Single edits to a nanobody designed against PqqD

The target is coenzyme PQQ synthesis protein D (PqqD) from Streptomycetaceae, a small peptide chaperone in the biosynthesis of pyrroloquinoline quinone. The site spans several helices and an adjoining stretch of strand, and the binder is a 121-residue nanobody.

Target sequence: MRYRIATDVVWMADDGEVRLYDAGSGEFQTLNSTAAELWLLVSEGRTVDAVVTETVRRYALEDTAQAAVVARDVRDFLDSLAGQGLLLAADAPAPAPAPGPSA

Starting nanobody sequence: QVQLVETGGGLVQPGGSLRLSCTASGFTFVIFNMHWVRQAPGKGLEWLSSIRALDGRTSYADSVKGRFTISRDNAKNTLYLQMNSLQPDDTAVYFCAREDLLSTRGGLIYWGQGTQVTVSS

Computed backbone of the complex, before any changes:
């Protein structure tokens, strides 16, 4: 499973956070430093499993139960962003191509 | 289910010190950035300090910089605020707050009930 950032979302990283503008909804949002790291890993084309693995590594103590809770929280958060239309499943059908502008 | 409980407030003389604690339950404390805010009598909320979950980076409002120190103990699910050189203007209810992972306005959605700090001779 892999997500991609929706094409209507403009974003930038700033001081460990990510600022989002969703042109479809007109909403501005801020991902805090924890969520921004997840977003950046997604932006690099990683699978959900790879994002979870890296996040557990970054936060993980050797406590397996805590790592499992963090993994579930990461998956739930990414699903929440997908439910808001900020992320799309990468294996979804490609959008119809727009007419090519000359500029 | 999410609970934040502040303790450690009280009456202190000017120039004194207090250490506030905030015990968290009902969520995975280690992944959340945490904040201290206060509300003085008859005033609005004032942001004081934050600490990031992963790297422990701290930030402070100018009004408390150099006097207050935020820290966290992830093993105890506890956030701290060490307050030194207290002045009467520091009299307020002090709240800890959990930063939302995603917010329309950078929201601090979960708050404790607060602990009263009174600086008076």
């Amino acid at each position: 499973m892999r997500y991609r950032i929706a094409t209507d979302v403009v974003w930038m990283a700033d001081d460990g956070e990510v600022r989002l503008y969703d042109a479809g909804s007109g909403e501005f949002q801020t991902l805090n430093s924890t969520a921004a790291e997840l977003w950046l890993l997604v932006s690099e084309g990683r699978t959900v499993d790879a994002v979870v693995t890296e996040t557990v590594r970054r936060y993980a103590l050797e406590d397996t139960a805590q790592a499992a809770v963090v993994a579930r929280d990461v998956r739930d958060f990414l699903d929440s962003l997908a439910g808001q239309g900020l992320l799309l499943a990468a294996d979804a059908p490609a959008p119809a191509p727009a007419p090519g502008p000359s500029a | 289910q999410v609970q934040l409980v502040e303790t450690g407030g009280g009456l202190v003389q000017p120039g004194g010190s207090l250490r506030l604690s905030c015990t968290a339950s009902g969520f995975t404390f280690v992944i959340f950035n945490m904040h201290w805010v206060r509300q003085a009598p008859g005033k609005g909320l004032e942001w004081l300090s934050s600490i990031r979950a992963l790297d422990g980076r701290t930030s402070y409002a100018d009004s408390v910089k150099g006097r207050f120190t935020i820290s966290r103990d992830n093993a105890k699910n506890t956030l701290y605020l060490q307050m030194n050189s207290l002045q009467p203007d520091d009299t307020a209810v002090y709240f800890c707050a959990r930063e939302d992972l995603l917010s329309t306005r950078g929201g601090l959605i979960y708050w404790g009930q607060g602990t009263q700090v009174t600086v008076s001779s």

All structures and outcomes here are computed predictions, and none has been confirmed by experiment. Each variant makes one edit to the reference, meaning the best design so far, which at first is the starting nanobody. Edited positions always belong to the binder.

1. Benchmarked against the reference, the variant with R to G at position 52, in CDR2, ranks lower for predicted binding. R52 only grazes target S33, yet with glycine the binder has no reliable placement. So light a contact does not explain the result, although glycine may make the loop too flexible.

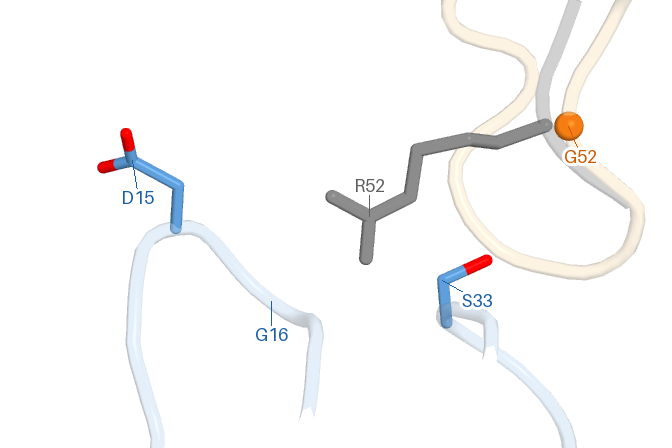
R to G at position 52, with the old side chain in gray, the new residue in orange and target D15, G16 and S33 in blue. The close-ups each come from a single predicted structure, whose polar contacts are dashed; the text counts only contacts that most of the models share.

2. With E to L at position 99, in CDR3, the binder is predicted to bind worse. E99 lies near the like charge of target E17, but it also hydrogen-bonds to target N32 and rests against it. Leucine removes the repulsion and the bonding group together, and the pose becomes uncertain, suggesting that the polar contact matters more.

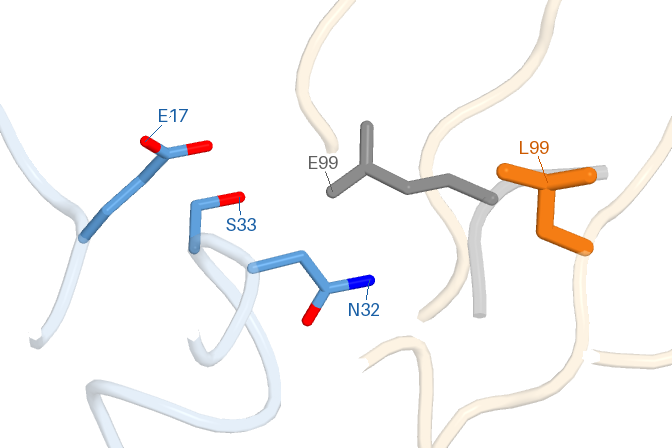
E to L at position 99, with target E17, N32 and S33.

3. L to Y at position 101, in CDR3, is likely a wash for predicted binding, so the reference stays. L101 makes a backbone-to-backbone hydrogen bond with target N32 and sits against target T34 and F77, whereas tyrosine meets T34 and D73 in a shifted pose. Binder L102 gains contacts with target T34 and L38, while binder T28 loses target V69 and D73, and binder I31 loses its bond to T34. These changes appear to cancel.

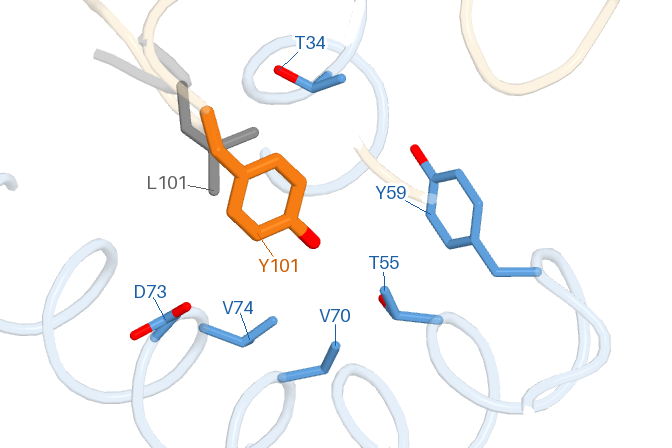
L to Y at position 101, with the old binder laid onto the new pose beside target T34, Y59, V70 and D73.

4. Judged against the reference, the variant with L to I at position 101 has a looser predicted hold. No dependable pose replaces leucine's fit against target T34 and F77. Isoleucine is the same size and also hydrophobic, but it branches closer to the backbone, so shape probably matters here.

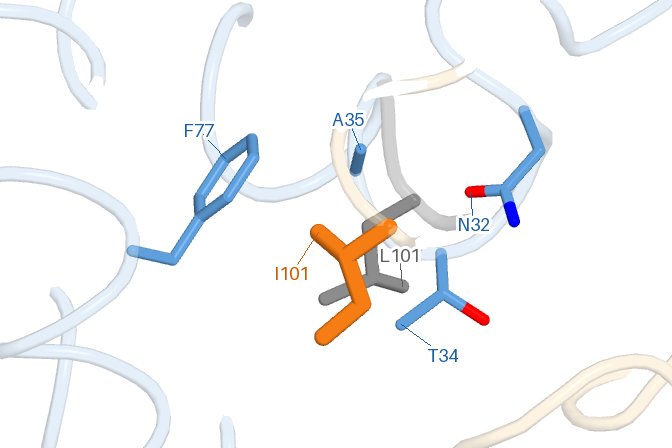
L to I at position 101, with target N32, T34, A35 and F77.

5. When E to H at position 99 enters the binder, predicted affinity falls. The model no longer settles on a bound arrangement. Histidine can form hydrogen bonds, but its ring may not reproduce the reach and geometry of glutamate at target N32.

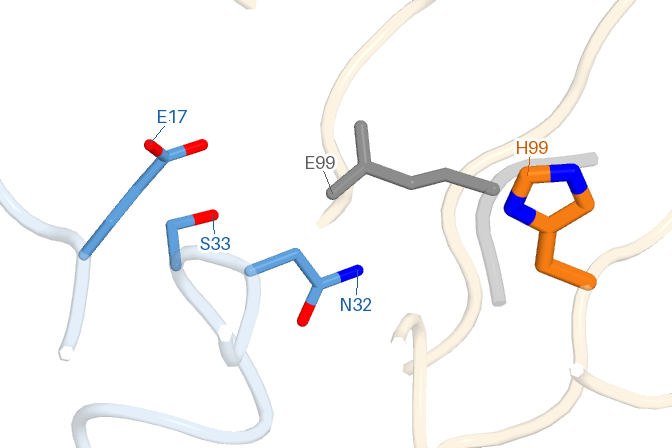
E to H at position 99, with target E17, N32 and S33.

6. Compared with the reference, I to R at position 31, in CDR1, ranks lower for predicted binding. I31 lies against target V70 and makes a backbone hydrogen bond to target T34, while the arginine variant cannot be placed with confidence. A long, charged side chain is presumably a poor partner for the nonpolar valine.

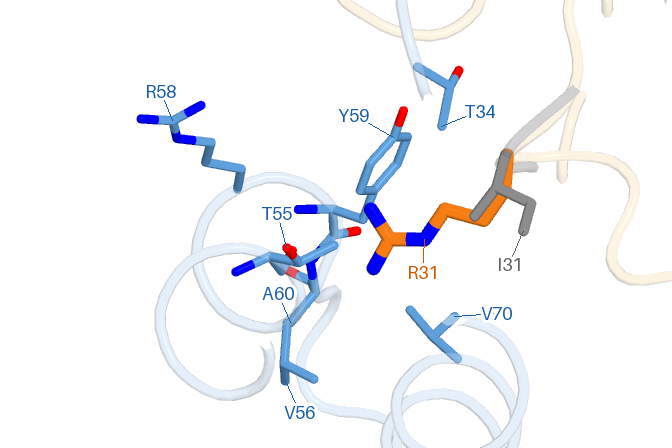
I to R at position 31, with the variant laid onto the earlier design's pose beside target T34, R58, Y59 and V70.

7. With L to D at position 101, the binder is expected to bind worse. Its position on the target becomes unclear. Aspartate would bring a charge to the spot where leucine meets target F77, likely giving up water without finding a compensating partner.

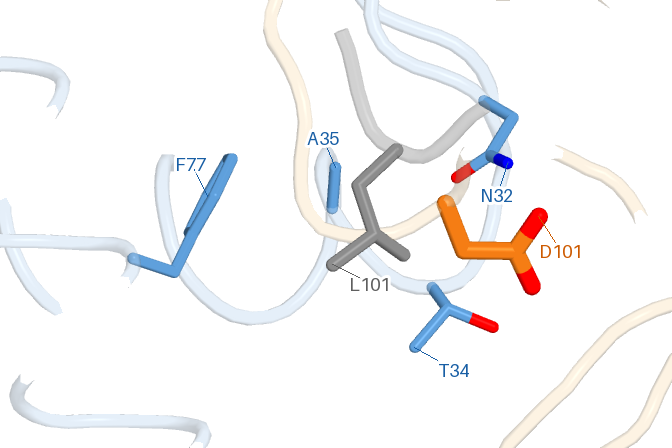
L to D at position 101, with target N32, T34, A35 and F77.

8. L to T at position 101 is a predicted setback. No well-defined complex emerges. Threonine is shorter and more polar than leucine and branches early, like isoleucine, so it may fill the space by target T34 and F77 poorly.

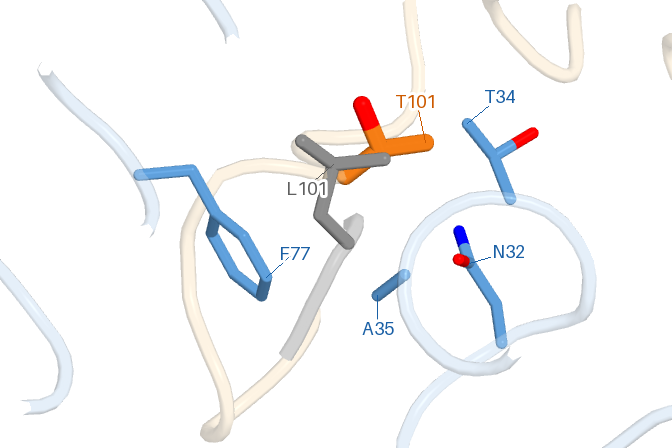
L to T at position 101, with target N32, T34, A35 and F77.

9. Relative to the reference, N to Y at position 33, in CDR1, loosens the modelled hold. Binder N33 hydrogen-bonds to target S33, and with tyrosine no trustworthy pose remains. The large ring probably cannot place its hydroxyl where the compact amide sits.

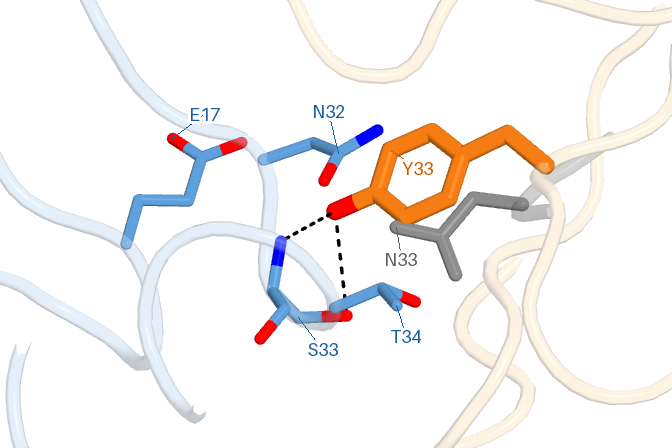
N to Y at position 33, with target E17, N32, S33 and T34.

10. With L to G at position 101, computed affinity falls. Glycine could in principle keep the backbone bond to target N32, but it has no side chain to set against target T34 and F77, and the pose is unresolved. Since only tyrosine matches leucine, this position seems to need a sizeable, largely nonpolar side chain without an early branch.

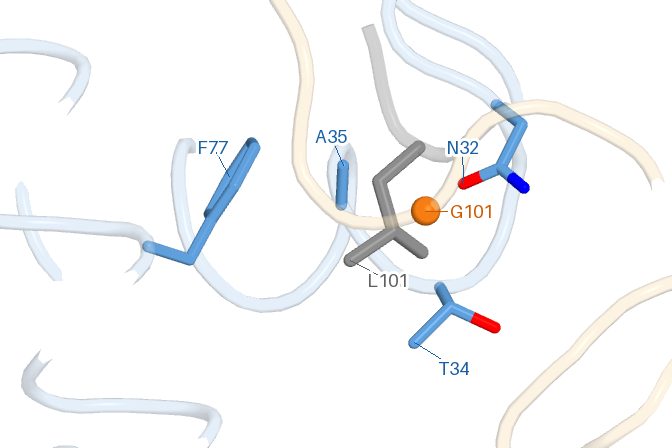
L to G at position 101, with the variant laid onto the earlier design's pose beside target N32, T34, A35 and F77.

11. Benchmarked against the reference, L to P at position 102, in CDR3, ranks lower for predicted binding. L102 nestles against target Q29, L31 and F77, whereas the proline variant lacks a reliable placement. Proline offers less nonpolar reach and may also distort the backbone between binder L101 and S103, both of which bond to the target's backbone.

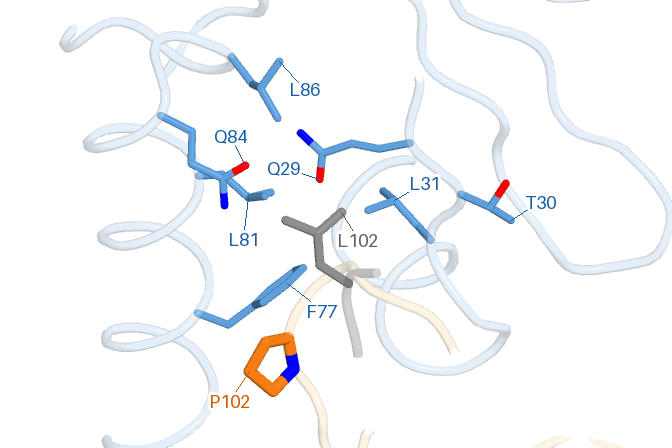
L to P at position 102, with target Q29, T30, L31, F77 and L81.

12. With L to E at position 54, in CDR2, the binder is predicted to bind worse. L54 leans on target R58 and Y59, and glutamate leaves the pose in doubt. A salt bridge to R58 might seem available, but the result suggests that nonpolar contact with these two side chains is worth more.

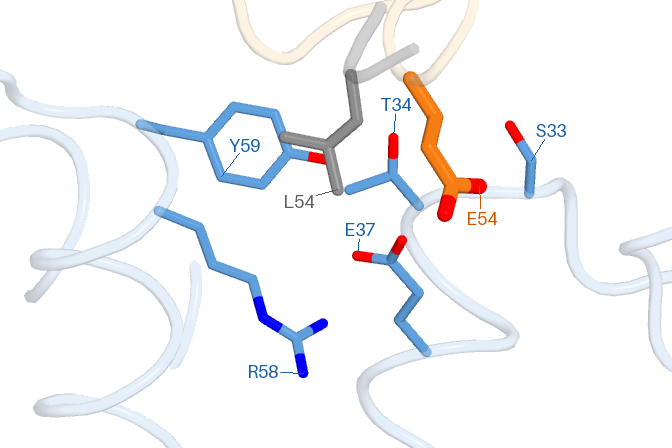
L to E at position 54, with target E37, R58 and Y59.

13. T to A at position 28, in CDR1, is a large predicted improvement and becomes the reference. Threonine touches target V69 and V70 and hydrogen-bonds to target D73. Alanine fits against all three and makes a backbone hydrogen bond to D73. Binder V30 also reaches target Y59, and binder framework residue N74 gains a backbone hydrogen bond to target Q66. The smaller side chain probably lets the loop sit closer to the helix.

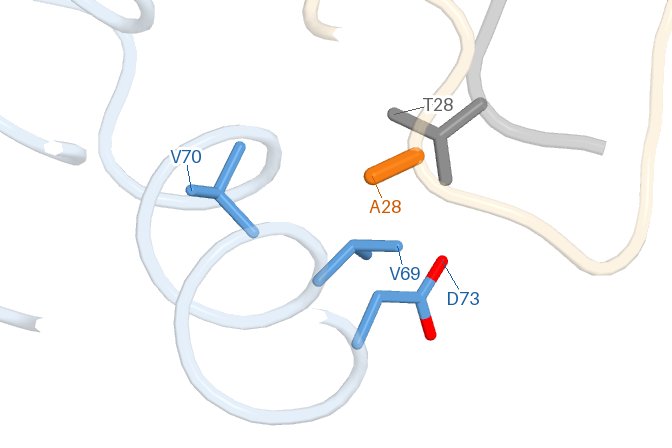
T to A at position 28, with target V69, V70 and D73.

14. Judged against the new reference, D to A at position 100, in CDR3, gives a firmer predicted hold and is carried forward. Both residues make a backbone hydrogen bond to target N32. Elsewhere, binder I31 gains packing against target T34, and binder V30 trades target Y59 for L61. Removing a charged side chain that has no target partner may help the loops settle.

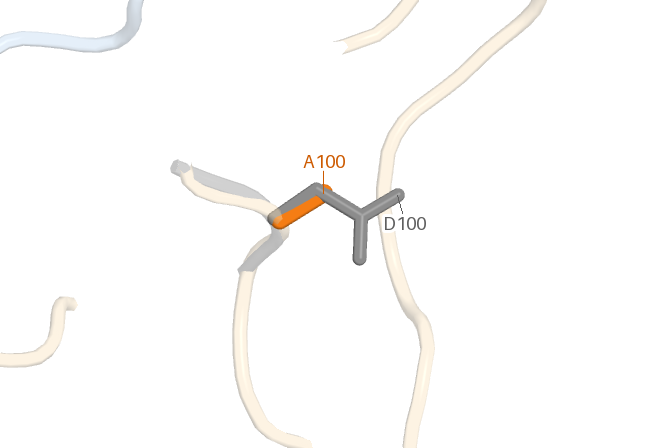
D to A at position 100, with no target residue close enough to be drawn.

15. When A to T at position 28 restores the starting residue, predicted affinity falls sharply, so alanine stays. Threonine hydrogen-bonds to target D73 but packs only against target V69. Binder G26 loses a backbone hydrogen bond to target R72, and binder V30 and I31 lose their packing with target L61 and T34, respectively. The advantage of the smaller residue thus persists with either aspartate or alanine at position 100.

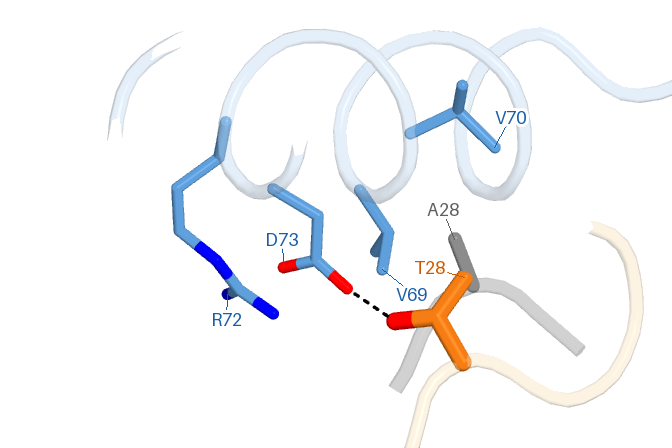
A to T at position 28, with target V69, V70, R72 and D73.

16. Set against the reference, I to D at position 109, in CDR3, ranks higher for predicted binding and is kept. Neither residue has a consistent contact with the target, but in this variant binder V30 regains target Y59 and binder L54 picks up packing with target R58. The effect is presumably indirect, and the contacts do not reveal how it arises.

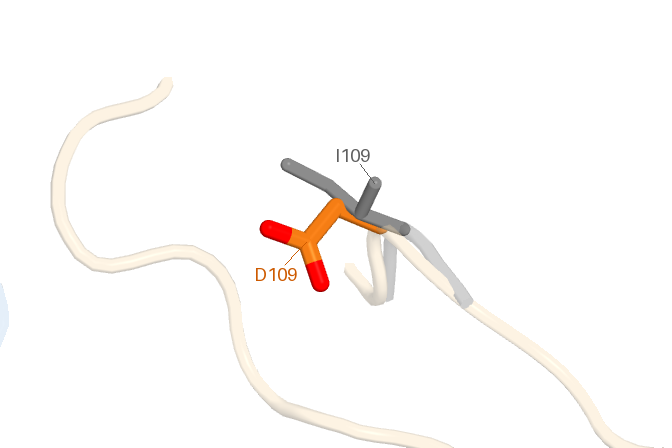
I to D at position 109, with no target residue close enough to be drawn.

17. With A to Y at position 100, the binder is predicted to bind far worse, and alanine is retained. The backbone hydrogen bond to target N32 survives, and the only interaction lost is the close approach of binder E99 to the like-charged target E17. These contacts do not account for the drop, though the bulky ring may disturb the shape of CDR3.

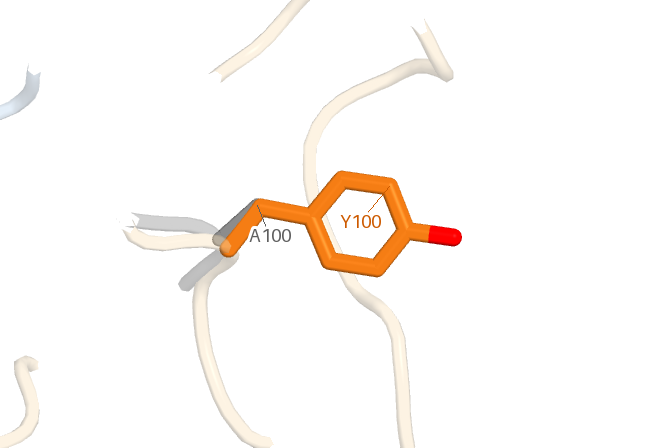
A to Y at position 100, with no target residue close enough to be drawn.

The best design combines T to A at position 28, D to A at position 100 and I to D at position 109. It ranks far above the start for predicted binding, and its interface is modelled with confidence.

Final nanobody sequence: QVQLVETGGGLVQPGGSLRLSCTASGFAFVIFNMHWVRQAPGKGLEWLSSIRALDGRTSYADSVKGRFTISRDNAKNTLYLQMNSLQPDDTAVYFCAREALLSTRGGLDYWGQGTQVTVSS

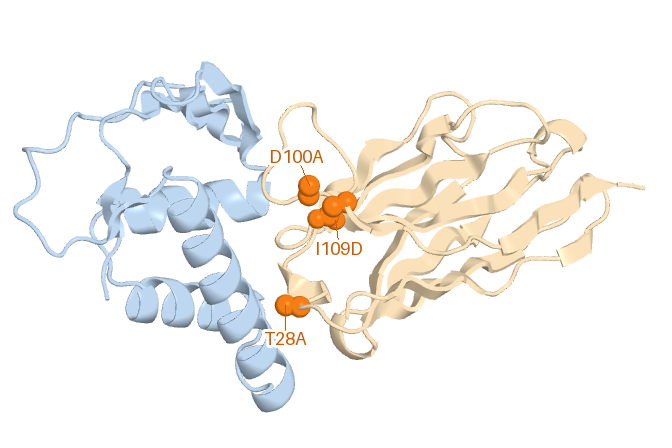
The whole final complex, with the target in pale blue, the binder in pale orange and the side chains that differ from the start as orange spheres.

The predictions favor a binder whose CDR3 runs along target Q29 to N32, with L101 and S103 pairing backbone to backbone with target N32 and T30. Leucines at binder positions 101 and 102 cover target F77, and tyrosine is tolerated at 101 with a shifted pose. Binder E99 and N33 supply hydrogen bonds to target N32 and S33, respectively.

On the helices, the predictions favor a small alanine at binder position 28 against target V69, V70 and D73, and nonpolar I31 and L54 around target Y59. Alanine at 100 and aspartate at 109 appear to help indirectly. The predictions disfavor threonine at 28, tyrosine at 33 or 100, glycine at 52, proline at 102, and leucine or histidine at 99. They also argue against short or early-branching residues at 101, and against charged replacements such as those tried at 31, 54 and 101.